Engineer: The target is the Porphyromonas 23S rRNA methyltransferase RlmH: MQGIKLLFVGKTDSPEIQKLMQEYQRRLSRFVPIEVEELPDLKNRKRLSQEEQKLEEGRQIKAAIGPQDQVVLLDERGKEPTSLQLAKMVEGWQMTVARKLVLVIGGPYGFSDEIYQAYPERLSLSRLTFNHQMVRLFLIEQVYRTYTIIHNHPYHHE

The starting design is a 65-residue minibinder: LDGPLAITEREMRALKEGNEEAVVALYIRMARNYAHPRLTPEERDFVKDDLKFIKEILKYIRANR

Computed backbone of the complex, before any changes:
């Protein structure tokens, strides 16, 4: 595995969330090559139907994903692993993934059917009542937590 | 220390669910751990970032009540 990519549909608007995500990203970089990519907000969003917006976002997502990347979609219908279970999944991917592990958070309407069909792996952060910007912060913290578990760091406690 | 050094799985679930009372209790517990005299500088830095993380979640919960 060459590294982890966190792929977000749309910009992170909160300066406080951005700063804290950058802190976790810096800590993660000690364990694994890590990049965060924020796809640009769609222009003329108000003129698009929900389905049209999902299709446009899908084109952006596919363009940001390379061949042999392992893609995992964040979706509330996905499996809801504990931190230990997620660490085992990440360890497995570290041994099997040829390029990048790409974790994708979609736009406000979710993913298009084409994206779901192209990328069958799902992950849920479970019982999230927050907007998608807060979900981004939870995601990067959870990825960091898995690496502290993999490296037997005192940060995690069951 | 007041419980474990880090956020537990049960506490992480409370954060994800937006349970304000449980998140406040977690913040207080982590603040006590941050002040603990036996922490290494590295442990103190981890707890500091966890406090910032919890604080942002709590701000969001309160703003969206």
């Amino acid at each position: 595995m060459q590294g982890i990519k966190l792929l977000f549909v749309g910009k992170t608007d909160s300066p406080e969330i951005q700063k804290l995500m950058q802190e976790y990203q810096r800590r993660l970089s000690r364990f694994v090559p890590i990049e965060v990519e924020e796809l640009p907000d769609l222009k003329n969003r108000k003129r698009l139907s929900q389905e049209e917006q999902k299709l446009e976002e899908g084109r952006q997502i596919k363009a940001a994903i390379g061949p042999q990347d392992q893609v995992v979609l964040l979706d509330e219908r996905g499996k809801e692993p504990t931190s230990l279970q997620l660490a085992k999944m990440v360890e497995g991917w570290q041994m099997t993934v040829a390029r990048k592990l790409v974790l994708v958070i979609g736009g406000p309407y979710g993913f298009s059917d084409e994206i779901y069909q192209a990328y069958p792996e799902r992950l849920s952060l479970s019982r999230l009542t927050f907007n998608h910007q807060m979900v981004r912060l939870f995601l990067i913290e959870q990825v960091y937590r898995t690496y502290t578990i993999i490296h037997n760091h005192p940060y995690h406690h069951e | 220390l007041d419980g474990p050094l880090a956020i537990t799985e049960r506490e992480m679930r409370a954060l994800k669910e937006g349970n304000e009372e449980a998140v406040v209790a977690l913040y207080i517990r982590m603040a006590r751990n941050y002040a603990h005299p036996r922490l290494t500088p590295e442990e103190r830095d981890f707890v500091k970032d966890d406090l910032k993380f919890i604080k942002e979640i709590l701000k969001y919960i309160r703003a969206n009540r």

How does it sit?

Analyst: Every structure and outcome here is a computed prediction, with no lab measurement behind it. The binder's third helix lays Phe46, Phe53, Ile57 and Tyr60 along a target surface that includes Tyr24, Met134, Leu137, Phe138 and Tyr144. From its first helix, Glu9 hydrogen-bonds to target Ser83, and Lys16 to target Leu125 and Gln142. The binder's opening loop rests against target Arg145, Tyr155 and His156.

Engineer: In that loop, the backbone of Ile7 hydrogen-bonds to target Arg145. Should Ile7Gln go into the affinity-maturation round?

Analyst: No, it is predicted to undermine binding severely. The variant has no reliable placement on the target. Glutamine could make the same backbone bond, so that contact doesn't explain the loss.

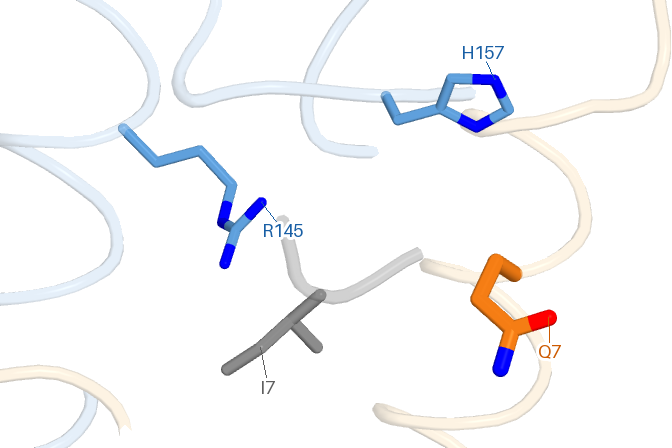
Ile7Gln laid onto the earlier pose, with the old side chain gray, the new one orange, and target Arg145 and His157 blue. The close-ups each come from a single predicted structure, whose polar contacts are dashed; only those that persist from model to model count as bonds in the text.

Engineer: On the third helix, Phe46 touches target Arg27, Tyr144, His153 and Tyr155, while Phe53 meets target Tyr24, Leu137, Phe138 and Glu141. Is Phe46Ile + Phe53Met an upgrade?

Analyst: No, a predicted downgrade, and the binding arrangement becomes uncertain. Both replacements are hydrophobic, so the shape of the rings may matter, though neither change can be blamed individually.

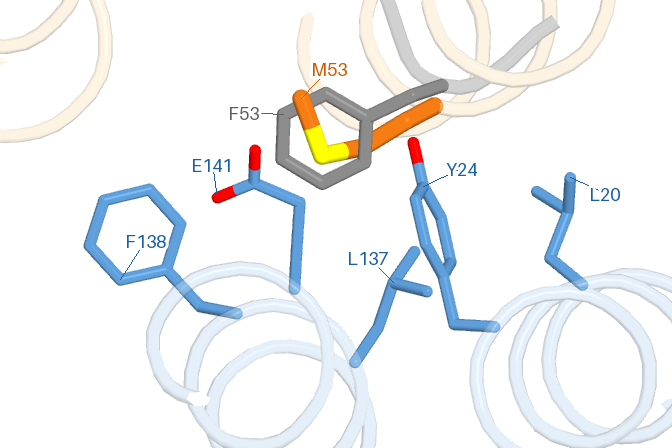
Phe53Met beside target Tyr24, Leu137, Phe138 and Glu141.

Engineer: What is the expected affinity change for Phe46Asp alone, replacing the ring that lies against target Arg27, Tyr144, His153 and Tyr155?

Analyst: A decrease, with no dependable pose to inspect. A short, charged side chain probably cannot stand in for a ring among these largely aromatic neighbours.

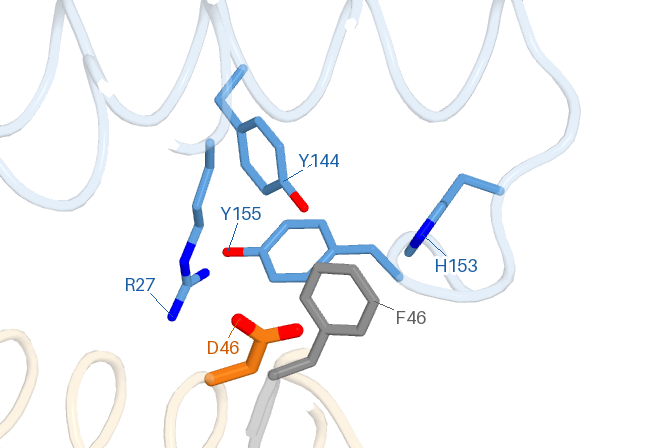
Phe46Asp with target Arg27, Tyr144, His153 and Tyr155.

Engineer: Farther along that helix, Glu56 only grazes target Glu16, Leu20 and Met134. Should Glu56Ile go forward?

Analyst: Yes, it is predicted to boost binding, making this the best design so far. Ile56 settles against those residues and target Leu137, while binder Lys59 gains a salt bridge to target Glu16. A nonpolar side chain likely suits this greasy patch, and removing an acid near Glu16 may also help.

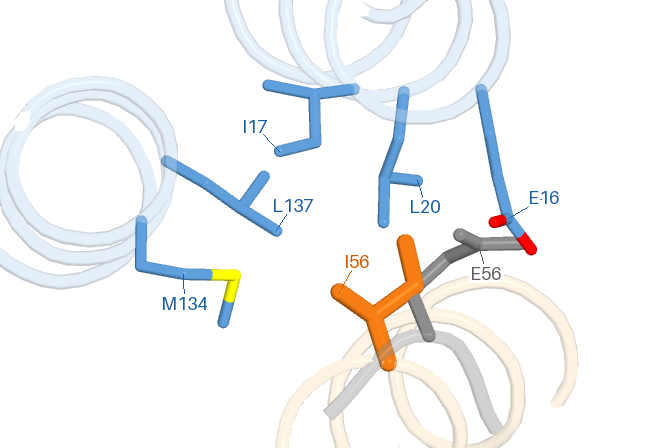
Glu56Ile among target Glu16, Ile17, Leu20, Met134 and Leu137.

Engineer: With Ile56 now against target Glu16, Leu20, Met134 and Leu137, is Ile56Lys an upgrade?

Analyst: No, it is modelled as a downgrade. Lysine keeps only the Leu20 contact and forms no salt bridge with Glu16. That suggests this position needs hydrophobic packing more than a positive charge.

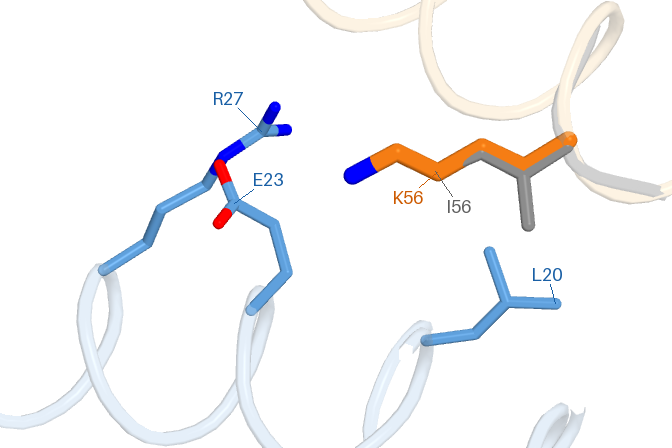
Ile56Lys near target Leu20, Glu23 and Arg27, with the old binder laid onto the new pose.

Engineer: In the first helix, Glu9 touches target Thr82 and hydrogen-bonds to the target's Ser83 side chain and Ser83 and Leu84 backbone. How should affinity respond to Glu9Lys?

Analyst: A decrease is expected. Lys9 gives up those bonds and rests against target Glu158 instead. A carboxylate can accept hydrogen bonds from backbone amides and lysine's amine cannot, which plausibly accounts for the drop.

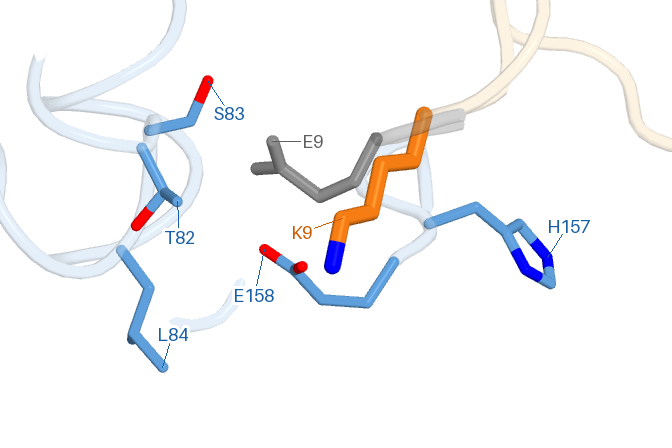
Glu9Lys with target Thr82, Ser83, Leu84 and Glu158.

Engineer: Glu42, on the third helix, hydrogen-bonds to target His153. Does Glu42Asp belong in the maturation round?

Analyst: It's optional, since predicted binding is about the same, and it isn't carried forward. The shorter aspartate makes no lasting target contact, so the His153 bond seems to contribute little.

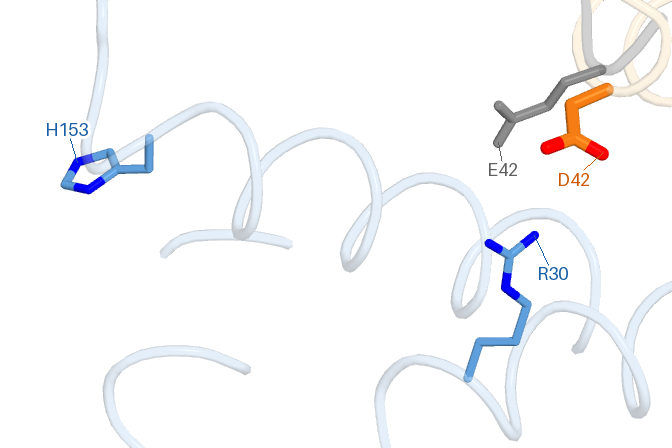
Glu42Asp near target Arg30 and His153.

Engineer: Binder Phe46 currently touches target Tyr144, His153 and Tyr155. Binder Tyr60 touches target Phe130 and Met134 and bonds to the backbone of target Thr129. Is Phe46Tyr + Tyr60Ile an upgrade?

Analyst: No, a computed downgrade. Tyr46 keeps its neighbours and adds target Arg27 and a hydrogen bond to His153. Ile60 meets target Asn131 and Met134 but lacks the backbone bond, and binder Ile56 loses target Met134 and Leu137. Looser packing at that end of the helix may be responsible, but the two changes can't be separated.

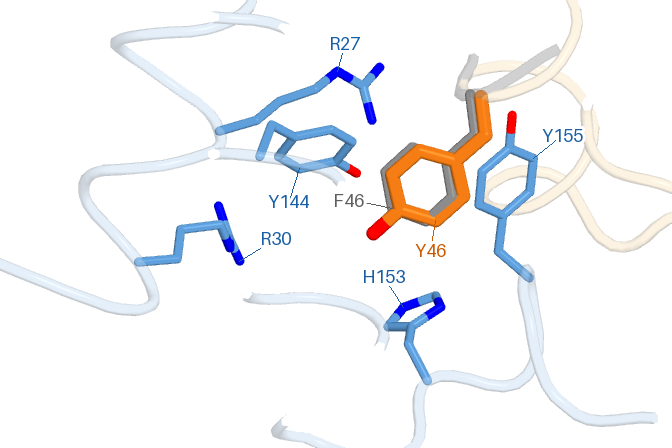
Phe46Tyr beside target Arg27, Tyr144, His153 and Tyr155.

Engineer: Ile28, on the second helix, has no stable target contact. Asp50, on the third, touches and hydrogen-bonds to target Tyr155 and lies near target Glu141. What is the expected affinity change for Ile28Glu + Asp50Gln?

Analyst: A large increase, and both changes join the best design so far. Glu28 makes no stable contact either, Gln50 just brushes target Tyr24, and binder Leu5 now reaches Tyr155. Relief of repulsion from Glu141 is a plausible reason, although no variant isolates either change.

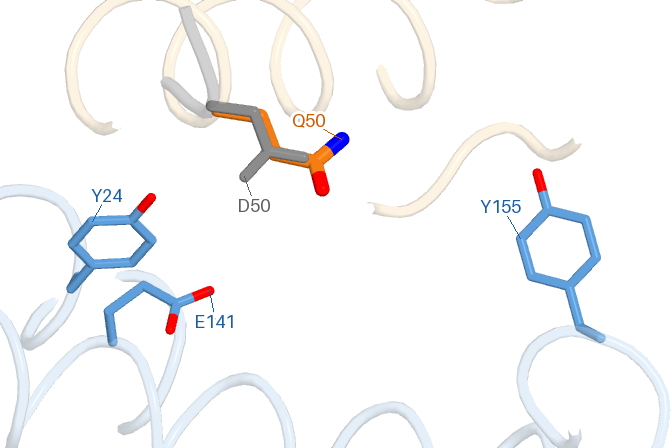
Asp50Gln with target Tyr24, Glu141 and Tyr155.

Engineer: In that design, Ile56 still covers target Glu16, Leu20, Met134 and Leu137. Should Ile56Asn go into the round?

Analyst: No, it sharply undermines predicted binding. Asn56 touches only Glu16. A small polar amide presumably leaves the hydrophobic patch poorly covered.

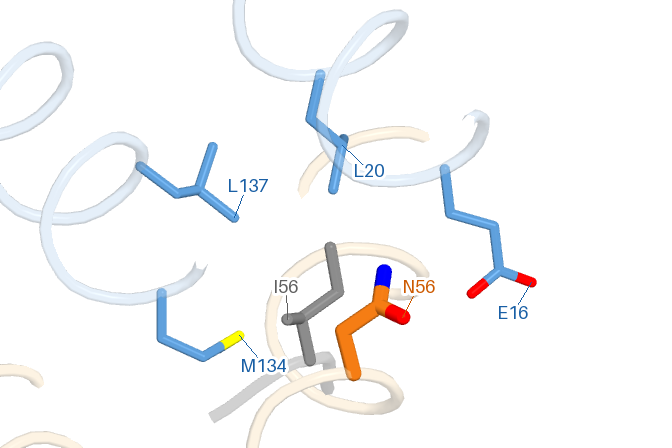
Ile56Asn among target Glu16, Leu20, Met134 and Leu137.

Engineer: Suppose that isoleucine is replaced together with binder Phe46, which now leans on target Tyr144. Is Phe46Arg + Ile56Asn an upgrade?

Analyst: No, a major predicted downgrade. Arg46 hydrogen-bonds to target His153 but leaves Tyr144, and Asn56 touches only target Met134. Ile56Asn is very costly alone, so the arginine's share is unclear.

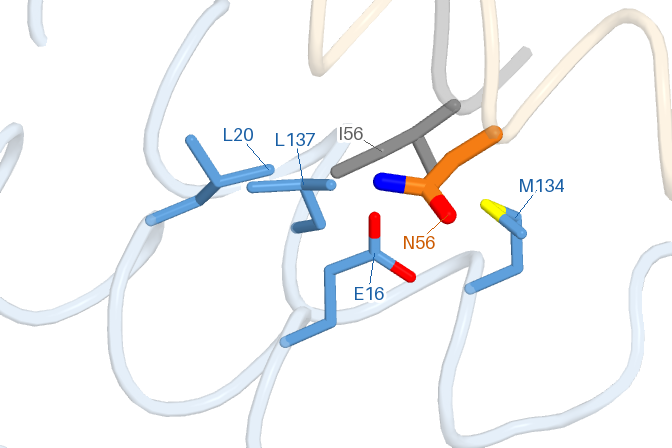
Ile56Asn in the paired variant, with target Glu16, Leu20, Met134 and Leu137.

Engineer: What affinity change is expected from Ile56Val, on the same patch?

Analyst: A decrease. Valine retains target Glu16, Met134 and Leu137 but misses target Leu20. It is one carbon smaller than isoleucine, so reach appears to matter as well as hydrophobicity.

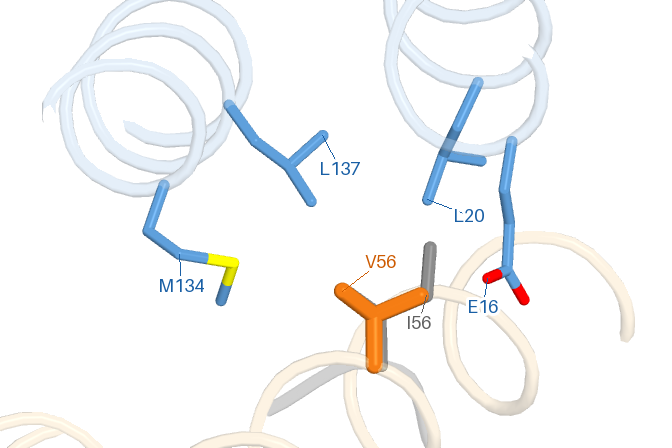
Ile56Val beside target Glu16, Leu20, Met134 and Leu137.

Engineer: Glu43, on the third helix, hardly reaches target Tyr155. Is Glu43Leu worth including in the round?

Analyst: It's optional: modelled binding seems unaffected, and Glu43 stays. Leucine makes the same glancing contact, probably burying too little surface to matter.

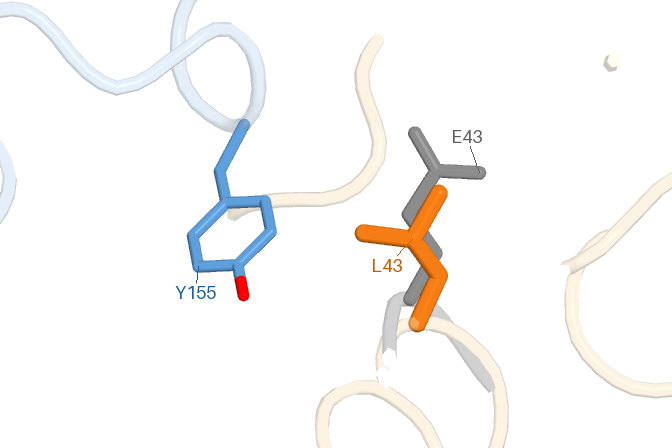
Glu43Leu near target Tyr155.

Engineer: Binder Phe53 sits against target Leu137, Phe138 and Glu141. Is Phe53Tyr an upgrade?

Analyst: No, the prediction is a downgrade. Tyr53 keeps those neighbours and adds target Leu20, so its contacts don't explain the result. One possibility is the cost of burying a hydroxyl without a hydrogen-bond partner.

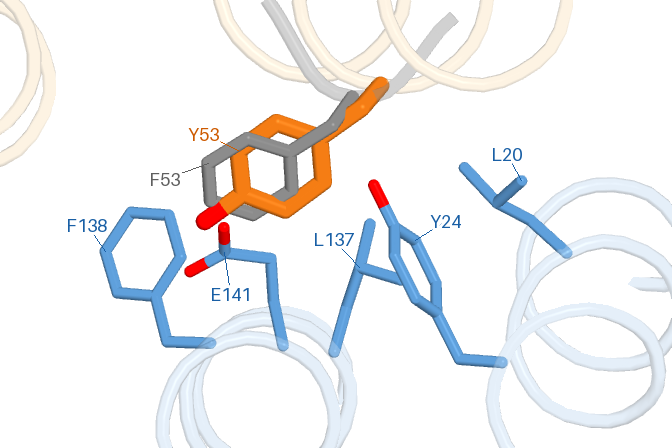
Phe53Tyr among target Leu20, Leu137, Phe138 and Glu141.

Engineer: Phe46Trp + Phe53Arg replaces both the ring on target Tyr144 and the ring on target Leu137, Phe138 and Glu141. What is the expected affinity change?

Analyst: A large decrease, and the binder can't be placed with any certainty. Arginine's charge may be unwelcome on that mostly nonpolar surface despite Glu141, or tryptophan may be too bulky. Either or both could contribute.

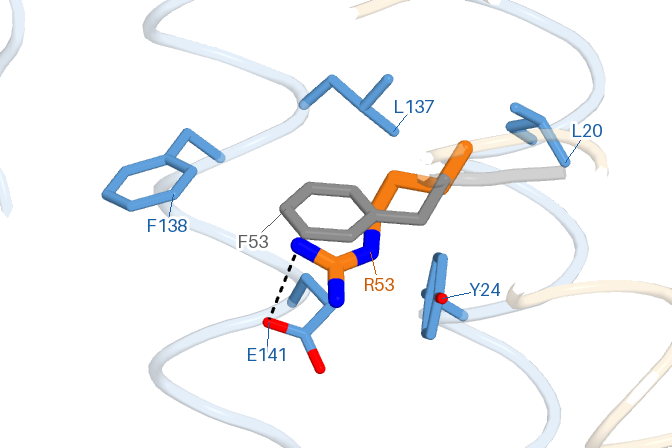
Phe53Arg with target Tyr24, Leu137, Phe138 and Glu141.

Engineer: Asp45, on the third helix, forms salt bridges with target Arg26 and Arg27, and its backbone hydrogen-bonds to Arg27. Should Asp45Trp go forward?

Analyst: No, it is predicted to weaken binding greatly. Trp45 lies against Arg27, but the salt bridges and backbone bond are gone. The ring's packing apparently cannot replace charge pairing at this basic spot.

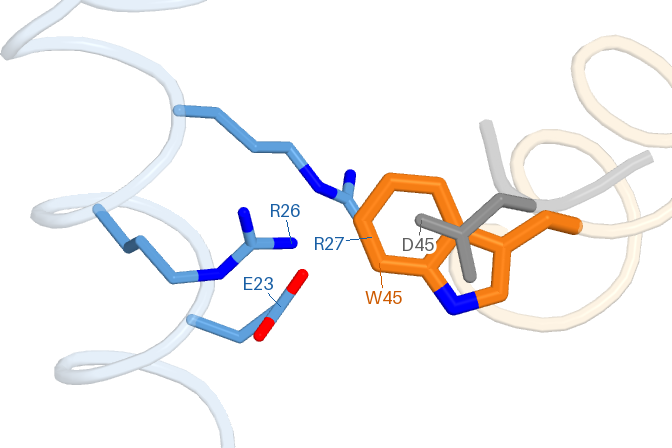
Asp45Trp beside target Glu23, Arg26 and Arg27.

Engineer: A turn along, binder Asp49 touches target Leu20 and Tyr24, with a backbone hydrogen bond to the latter. It also forms a salt bridge with target Arg27, close to target Glu23. Is Asp49Leu an upgrade?

Analyst: Yes, a predicted upgrade, and this becomes the best design so far. Leu49 nestles against target Tyr24, Arg27 and Tyr144. Nonpolar packing and removal of an acid near Glu23 likely outweigh the lost salt bridge and the loss of hydrogen bonds here and at binder Lys16 and Asp45.

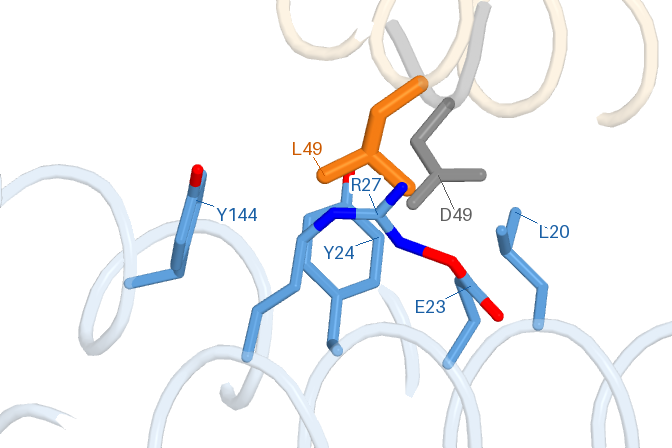
Asp49Leu among target Glu23, Tyr24, Arg27 and Tyr144.

Engineer: Met12, on the first helix, touches target Phe138 and Arg145, and binder Leu49 has the contacts you just described. What is the expected affinity change for Met12Glu + Leu49Gln?

Analyst: A decrease. Glu12 forms a salt bridge with Arg145 and hydrogen-bonds to target Ser83 and Gln142, but leaves Phe138. Gln49 keeps target Tyr24 and bonds to target Arg27, but loses target Tyr144. Binder Glu9 also loses its bonds to Ser83. The new polar contacts may not repay what they displace, though the cost can't be assigned to either change.

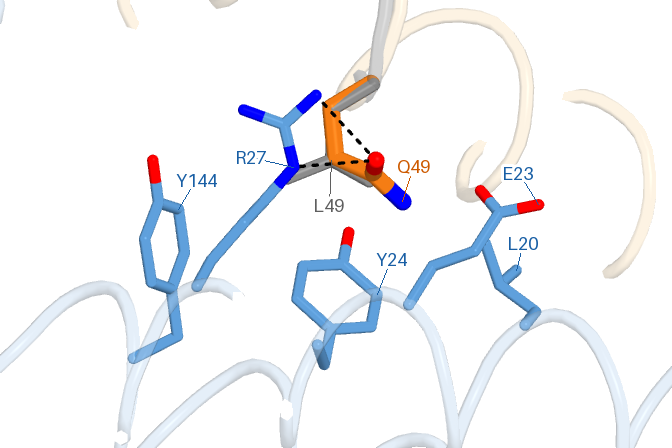
Leu49Gln with target Glu23, Tyr24, Arg27 and Tyr144.

Engineer: Which design comes out best overall?

Analyst: The one carrying Ile28Glu + Asp49Leu + Asp50Gln + Glu56Ile. It is predicted to bind far better than the start, and its interface is modelled with confidence.

Its sequence is: LDGPLAITEREMRALKEGNEEAVVALYERMARNYAHPRLTPEERDFVKLQLKFIKIILKYIRANR

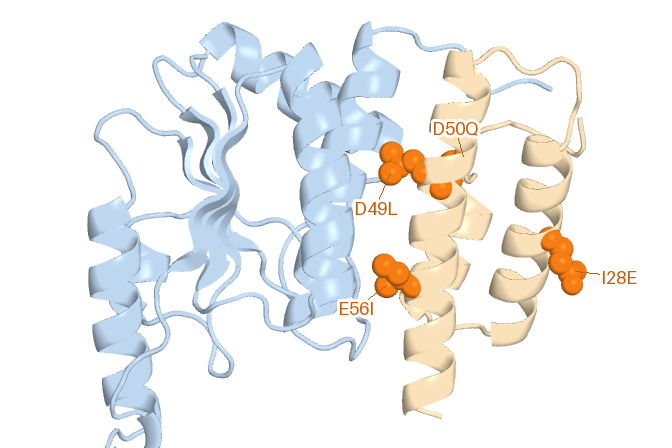
The whole final complex, with the target pale blue, the binder pale orange, and side chains that differ from the start as orange spheres.

Engineer: So what does this target want from a binder?

Analyst: The predictions favor a continuous hydrophobic face on the binder's third helix. Phe46 and Leu49 cover the region around target Tyr144, and Phe53 sits on target Tyr24, Leu137 and Phe138. Ile56 spans target Leu20, Met134 and Leu137, where it outranks valine and every polar or charged alternative tried. Binder Ile57 and Tyr60 extend that face, and Met12, Leu15 and Lys16 meet target Phe138 from the first helix, though no variant tests these individually.

Around that core, the predictions favor acids with suitable partners: binder Glu9 at target Ser83, and binder Asp45 at target Arg27. They lean against acids beside the target's own, as at binder positions 49, 56 and perhaps 50, where glutamine appears only together with Glu28. They also argue against aspartate at binder position 46, an added hydroxyl at 53, and assuming that extra hydrogen bonds will make up for lost packing. At peripheral binder positions 42 and 43, the changes tried make little predicted difference.